A histidine just past the end of a helix marked one edge of the binding site on the target, an SDR family NAD(P)-dependent oxidoreductase from Mycobacteriaceae. From that helix, the site extended across a strand to a second helix.

Target sequence: MTRLMKHSIVAVVLDAGTDAGLATAHSLLAEGHRVVVTARQAGPLVRITHGYPADRIYALAADTHDRGQFDQVLALTRARFGRVDMIVDPELYRSVLPASA

Starting minibinder, 85 residues: GRVRYDEERDSYVAEVRDENGVHRIELPAESLLVVAPWGWRVVRLEAENFSERYAGFRLTFRPADSDDPADDQVFVVIQRKRLVN

Modelled complex:
Amino acid sequence: MTRLMKHSIVAVVLDAGTDAGLATAHSLLAEGHRVVVTARQAGPLVRITHGYPADRIYALAADTHDRGQFDQVLALTRARFGRVDMIVDPELYRSVLPASA
Amino acid sequence: GRVRYDEERDSYVAEVRDENGVHRIELPAESLLVVAPWGWRVVRLEAENFSERYAGFRLTFRPADSDDPADDQVFVVIQRKRLVN
Repeated sequence: MTRLMKHSIVAVVLDAGTDAGLATAHSLLAEGHRVVVTARQAGPLVRITHGYPADRIYALAADTHDRGQFDQVLALTRARFGRVDMIVDPELYRSVLPASA
Repeated sequence: GRVRYDEERDSYVAEVRDENGVHRIELPAESLLVVAPWGWRVVRLEAENFSERYAGFRLTFRPADSDDPADDQVFVVIQRKRLVN
């Protein structure tokens, strides 16, 4: 057995304020990963954090289409969790996962 | 930086200082109204400098039915700073 098969990661979920983004973030959290959720609007992100401890999820409101704000999201993710392993587009991520929930 | 409510703009505003001077950031109050329907309340709102071009609001949310700080969640709203003369 190798640790590569049960490895936790740090993922940044873009556009997490949508239903697809919430589902993606919760799926990653259920798999044992740490997740940063980001969206242009702050309010929708709050619902995602419910029920998860602060060392598993981190919410950053930003316009990630602005390169400077996106770079700041990555910097804050590294400062909080030490790394960035994956950046997730919920629409793409949702298209490769089962639609059941 | 101290955070204040600006009634004219219906916004929380703050000034943060760095090597280039005093900068302003702003968070519309309506951004916070969305959280109450989900059973959260804001227990702290602070301003924090991040970098040369960016600062932000740090919000501490607590579940409406909790008085335990261990239940708090920290949320950051990133803002481009605007120099104030």

All structures and binding outcomes described here were predicted by computer rather than measured.

Initially, binder Val76 and Ile78 paired with the target strand through backbone hydrogen bonds to Ala59 and Ala61, while surrounding side chains met the helices. Each mutant was made from, and compared with, the parent sequence, meaning the best design up to that point.

## Mutant 1: W40Y+F61R

Binder Trp40 and Phe61, on separate strands, both lay against target Val46, and Trp40 also reached target His50. With W40Y+F61R, the binder was predicted to bind far less avidly. No reliable pose emerged. Placing a charge beside a nonpolar valine may have been costly, although the swaps were not tested separately.

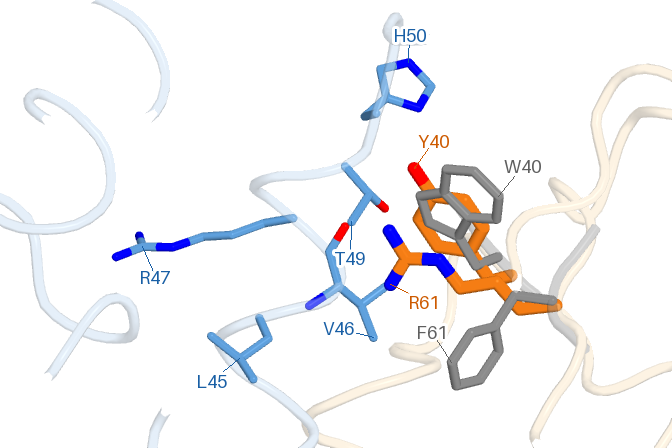
W40Y+F61R overlaid on the parent pose, with old side chains gray, new ones orange, and target residues, including Val46 and His50, blue. Here and below, any dashes link polar atoms that lie close in one sampled model; the discussion ignores those that don't recur across predictions.

## Mutant 2: W38Q

Trp38, in a binder loop, rested against target Arg47. The modelled grip of the W38Q mutant loosened, and its placement became uncertain. An indole offers arginine a broad face to lie on, which glutamine probably could not replace.

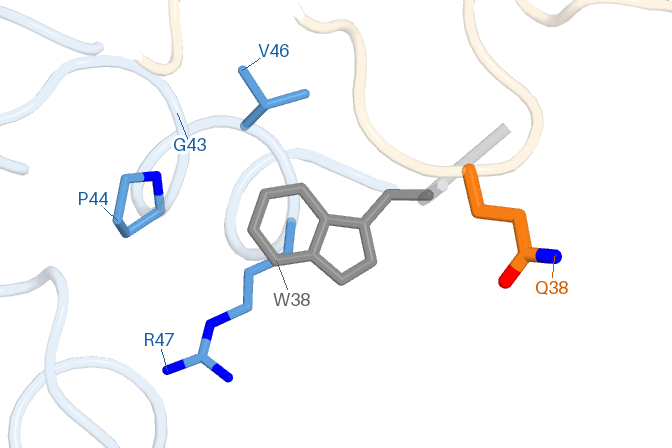
W38Q overlaid on the parent pose, near target Pro44 and Arg47.

## Mutant 3: S51E+R80K

Binder loop residue Ser51 grazed target Gln72, while strand residue Arg80 formed a salt bridge with target Asp66. The computed outcome of S51E+R80K was a decline in binding. Lysine keeps the charge but has a shorter reach; without a dependable structure, however, neither swap could be singled out.

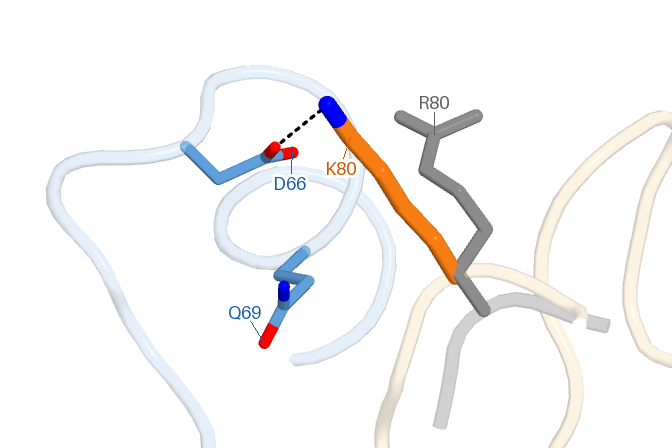
R80K beside target Asp66 and Gln69.

## Mutant 4: F50T

From a binder loop, Phe50 contacted Gln72 and Leu76 on the target's second helix. F50T made the binder bind worse in the prediction and left its pose unresolved. Threonine was perhaps too small and polar to cover the leucine.

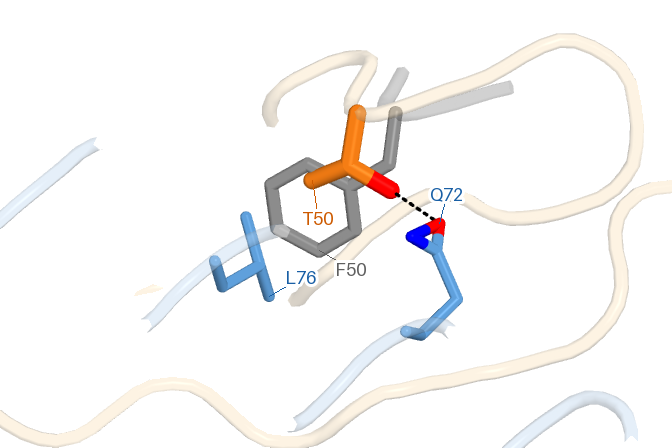
F50T beside target Gln72 and Leu76.

## Mutant 5: V77W

Val77, on the binder's pairing strand, touched target Ala61. Introducing V77W decreased the predicted affinity. The complex could not be modelled with confidence, but valine favors strands, and a bulky indole may have crowded the paired backbones.

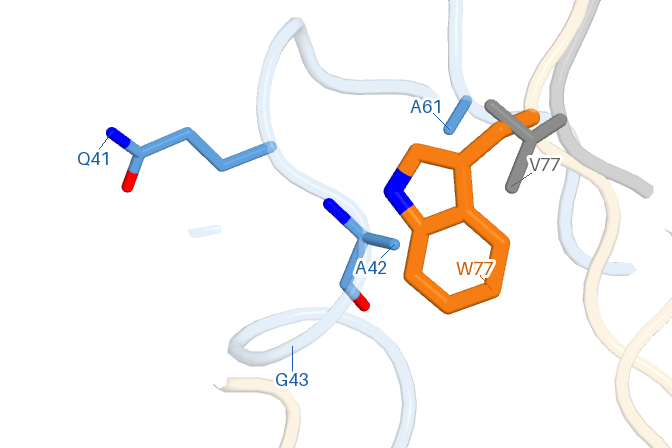
V77W overlaid on the parent pose, near target Ala42 and Ala61.

## Mutant 6: F61H

This swap changed binder Phe61 alone, where it leaned on target Val46. The F61H mutant was expected to bind far less strongly, and it had no trustworthy pose. Because histidine retains a flat ring, its polarity was the likelier problem beside the valine.

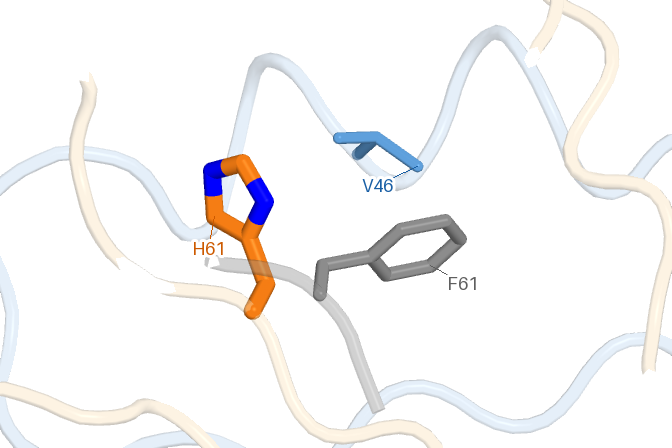
F61H overlaid on the parent pose, beside target Val46.

## Mutant 7: V34S+W40F

Val34, in the binder's helix, sat against target Gly43, while binder Trp40 covered target Val46 and His50. With V34S+W40F, the binder was predicted to bind far more avidly, and it became the parent sequence.

Ser34 hydrogen-bonded to the Gly43 backbone, and Phe40 kept the tryptophan's partners with a smaller ring. Elsewhere, binder Gln73 traded its hydrogen bond to the target Tyr52 backbone for one to target Thr49, which binder Phe75 now also touched, and binder Val35 left Val46. Either swap, or both, could have improved the fit.

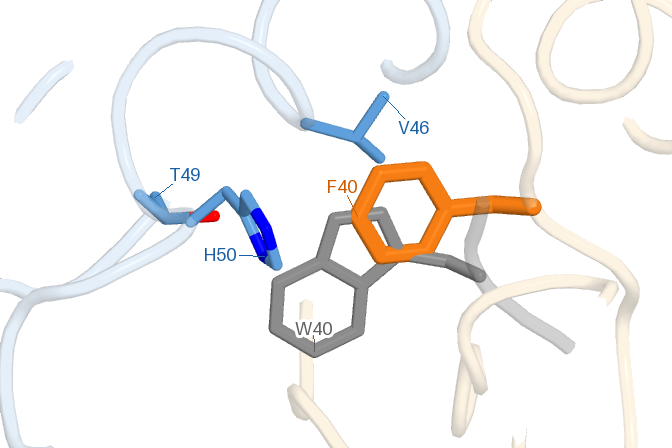
W40F beside target Val46, Thr49 and His50.

## Mutant 8: S51T

In the new parent sequence, binder Ser51 hydrogen-bonded to target Gln72. The modelled grip of the S51T mutant neither tightened nor loosened appreciably, so serine stayed. Threonine only brushed Gln72, and the bond from binder Ser34 also disappeared. Fresh packing, including binder Val35 on target Val46, may have compensated.

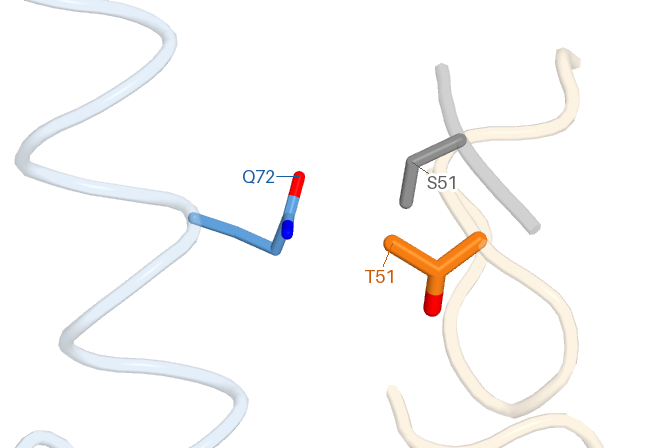
S51T beside target Gln72.

## Mutant 9: F40W

Binder Phe40, lying against target Val46 and His50, was returned to tryptophan while Ser34 remained. The computed outcome was a decline in binding. Trp40 kept Val46 but missed His50, and the binder's hydrogen bonds to target Gly43 and Thr49 were lost. This reversal isolated a benefit of phenylalanine, whose smaller ring probably let its neighbors settle better.

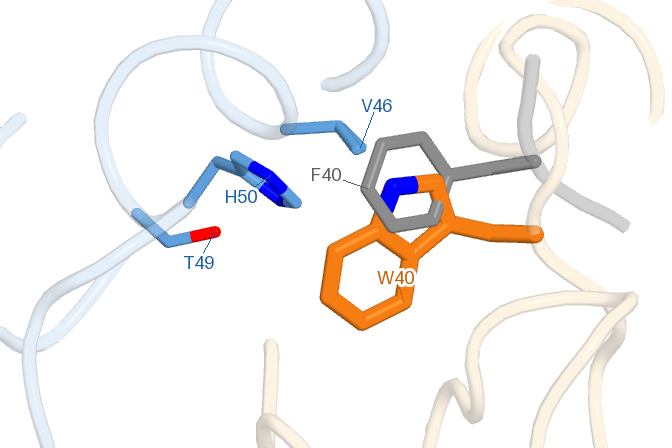
F40W beside target Val46, Thr49 and His50.

## Mutant 10: I78M

Binder Ile78 paired with the backbone of target Ala61 and nestled among target Ala62, Gln72, Val73 and Leu76. I78M made the predicted binding far worse, with no credible pose. Flexible, unbranched methionine presumably lacked the shape that both supported the strand and filled this hollow.

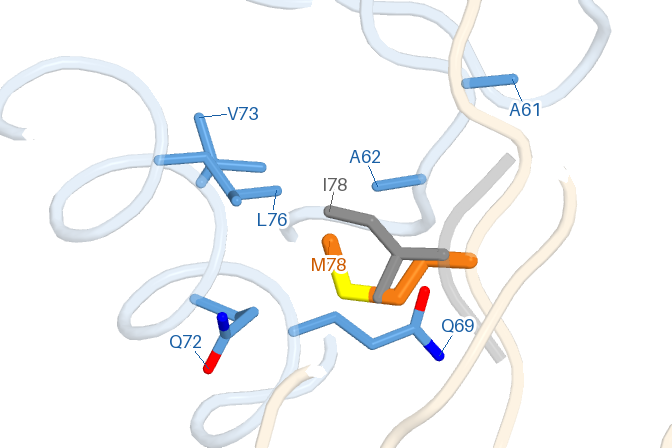
I78M among target Ala61, Ala62, Gln72, Val73 and Leu76.

## Mutant 11: F50W

At this stage, binder Phe50 rested on target Leu76. Introducing F50W decreased the computed affinity. Tryptophan met the same leucine, so the contacts did not explain the loss, although the earlier threonine result also suggested a preference for phenylalanine.

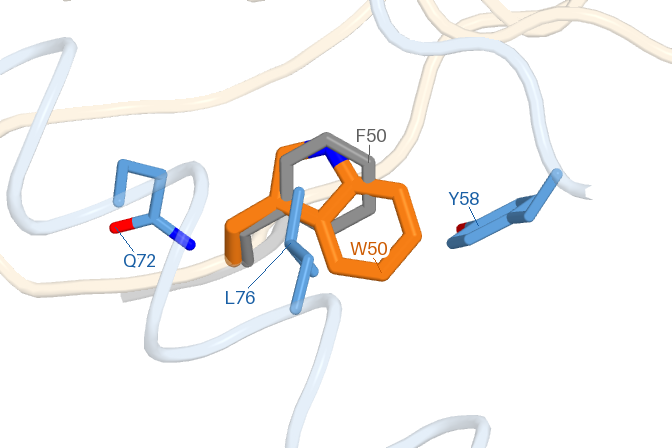
F50W near target Tyr58, Gln72 and Leu76.

## Mutant 12: Y54S+F75S

Binder strand residue Tyr54 covered target Gly68, Gln69 and Gln72, while Phe75, on the pairing strand, touched target Ala42, Leu45, Val46, Thr49 and Ala59. The Y54S+F75S mutant was expected to bind far less strongly and could not be placed reliably. Small, polar serines probably gave up packing against both helices, though each swap's share was unknown.

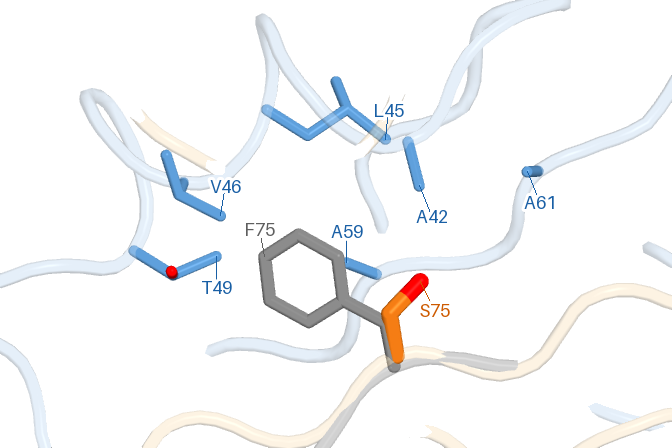
F75S overlaid on the parent pose, near target Ala42, Leu45 and Ala59.

## Mutant 13: Q73L

Gln73, on the binder's pairing strand, both touched and hydrogen-bonded to target Thr49. With Q73L, the binder was predicted to bind less avidly. Leucine lay against target His50 instead, and binder Trp38 gained contact with target Gly43. Those gains apparently did not repay the loss of an amide that could bond to threonine.

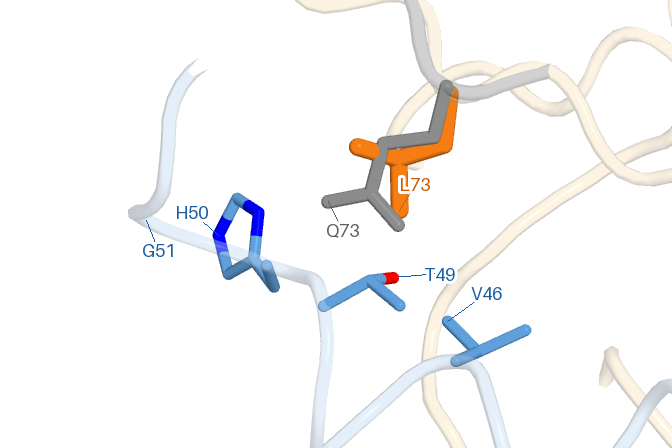
Q73L beside target Thr49 and His50.

## Mutant 14: S51Q

Binder Ser51, the hydrogen-bond partner of target Gln72, was lengthened to glutamine. The modelled grip of the S51Q mutant loosened. Gln51 scarcely met Gln72, binder Ser34 lost its bond to target Gly43, and binder Trp38 left target Pro44. Since threonine had been tolerated without the Gln72 bond, greater length was a plausible cause.

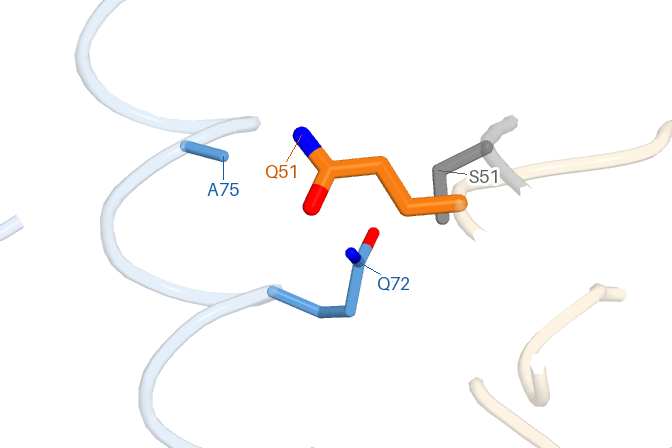
S51Q near target Gln72 and Ala75.

## Mutant 15: F75V

The ring of binder Phe75 spanned target Ala42, Leu45, Val46, Thr49 and Ala59. The computed outcome of F75V was a large improvement in binding, and this mutant became the parent sequence.

Val75 retained Ala42, Leu45 and Ala59. Binder Gln73 now reached Val46 and hydrogen-bonded to the target His50 backbone, while binder Trp38 shifted from Val46 to target Gly43. A compact, strand-favoring side chain probably preserved the useful nonpolar packing while letting its neighbors approach.

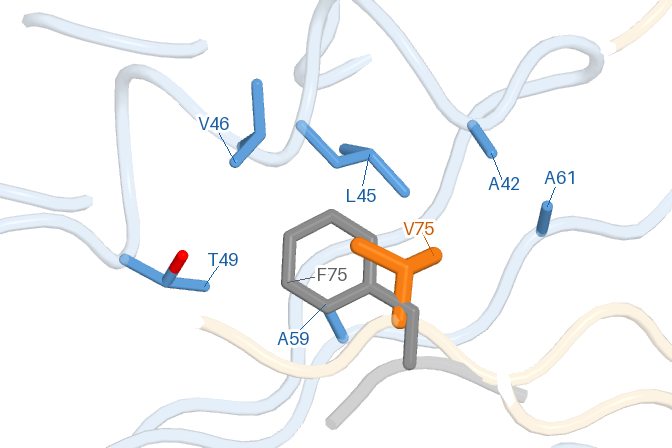
F75V among target Ala42, Leu45, Val46, Thr49 and Ala59.

## Mutant 16: Y54F+I78T

Binder Tyr54 lay over target Gly68, Gln69 and Gln72, and binder Ile78 filled the hollow between the target's strand and second helix. Y54F+I78T made the predicted binding worse. Phe54 kept the ring's contacts, whereas Thr78 held the backbone pairing but lost target Ala62 and Val73. Hydrogen bonds from binder Ser34 and Ser51 also vanished. The smaller, more polar threonine may have underfilled the hollow.

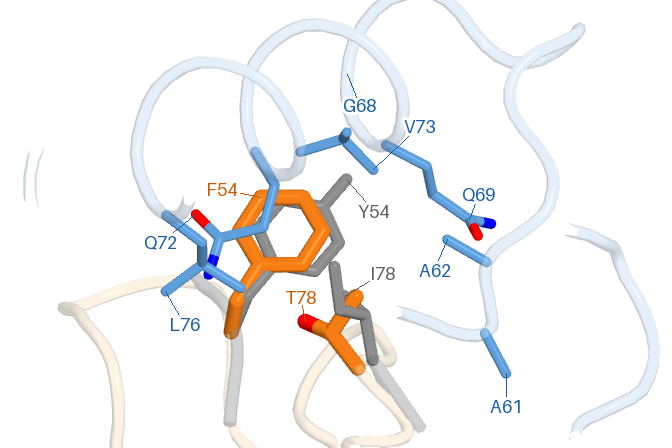
Y54F+I78T near target Ala62, Gln69, Gln72, Val73 and Leu76.

## Mutant 17: Y54F

Here the sole swap removed the hydroxyl from binder Tyr54, which covered target Gly68, Gln69 and Gln72. The Y54F mutant was expected to bind about as strongly, and tyrosine was retained. The unchanged contacts suggested that the ring did the work, and that I78T had caused the preceding decline.

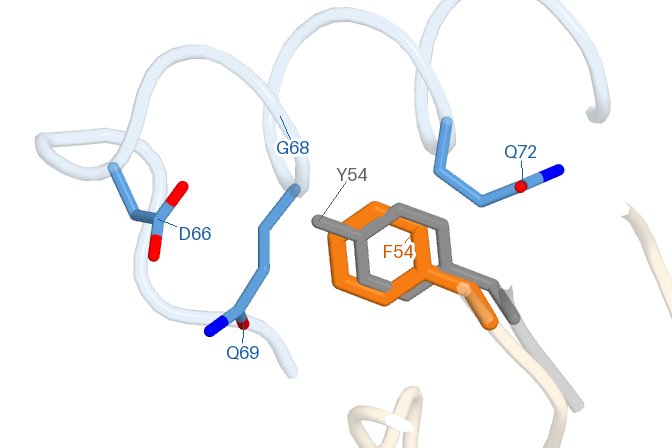
Y54F beside target Asp66, Gly68, Gln69 and Gln72.

## Mutant 18: S34H+F61L

Binder Ser34 bonded to the target Gly43 backbone, and binder Phe61 touched target Val46. With S34H+F61L, the binder was predicted to bind much as before, and neither swap was carried forward. His34 merely skimmed target Gln41 and Gly43, while Leu61 maintained the Val46 contact. Neither the serine's bond nor the aromatic ring seemed essential, though opposing effects could have cancelled.

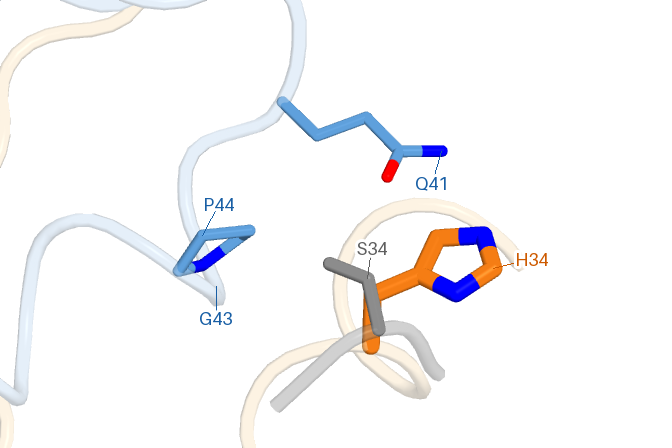
S34H near target Gln41, Gly43 and Pro44.

## Mutant 19: F61A

The side chain of binder Phe61, still against target Val46, was cut back to a methyl group. The modelled grip of the F61A mutant tightened, and the swap was kept. Alanine hardly reached Val46, and binder Gln73 lost its contact there too, so the contacts did not account for the gain. Taken with the arginine, histidine and leucine mutants, the result suggested that this position needed nonpolar character but not bulk.

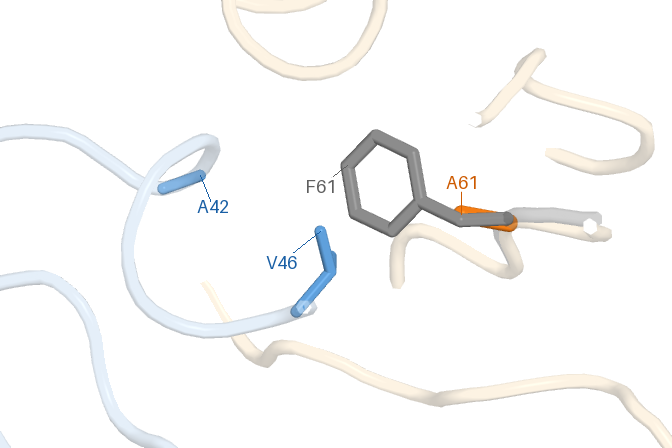
F61A near target Ala42 and Val46.

## What the target wanted from a binder

The best design overall was mutant 19, which carried V34S+W40F+F61A+F75V. It had a confidently modelled interface and was predicted to bind far better than the starting design.

Final sequence: GRVRYDEERDSYVAEVRDENGVHRIELPAESLLSVAPWGFRVVRLEAENFSERYAGFRLTARPADSDDPADDQVVVVIQRKRLVN

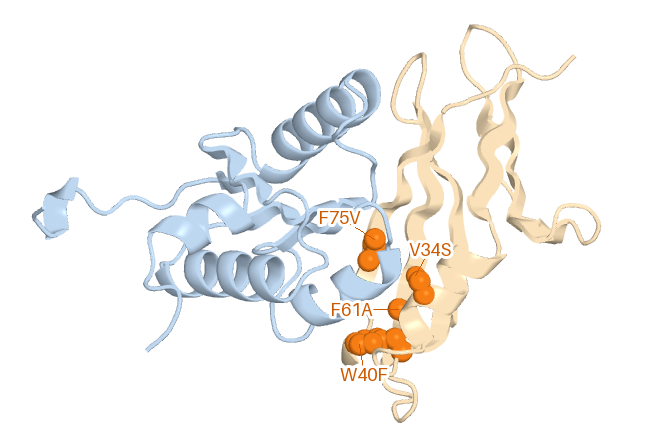
The final complex, with the target pale blue, the binder pale orange, and side chains that differ from the start as orange spheres.

The predictions favored a binder strand paired with target Ala59 and Ala61 through Val76 and Ile78, and furnished with branched, nonpolar side chains. On that strand, valine suited positions 75 and 77, isoleucine suited 78, and glutamine at 73 supplied hydrogen bonds to target Thr49 and His50.

Against the target's first helix, they favored binder Trp38 on Arg47, Phe40 on Val46 and His50, and a small nonpolar residue at binder position 61. Binder Ser34 fitted here, although its own contribution was never isolated. Against the second helix, they favored binder Phe50 on Leu76, a small hydroxyl-bearing residue at 51, and an aromatic ring at 54.

The predicted liabilities in the binder were polarity at 61, tryptophan at 40, 50 or 77, long side chains at 51, and the tested replacements for Trp38, Phe50, Gln73 and Ile78. Fit appeared to matter more than size, since smaller nonpolar side chains improved computed binding at positions 40, 61 and 75.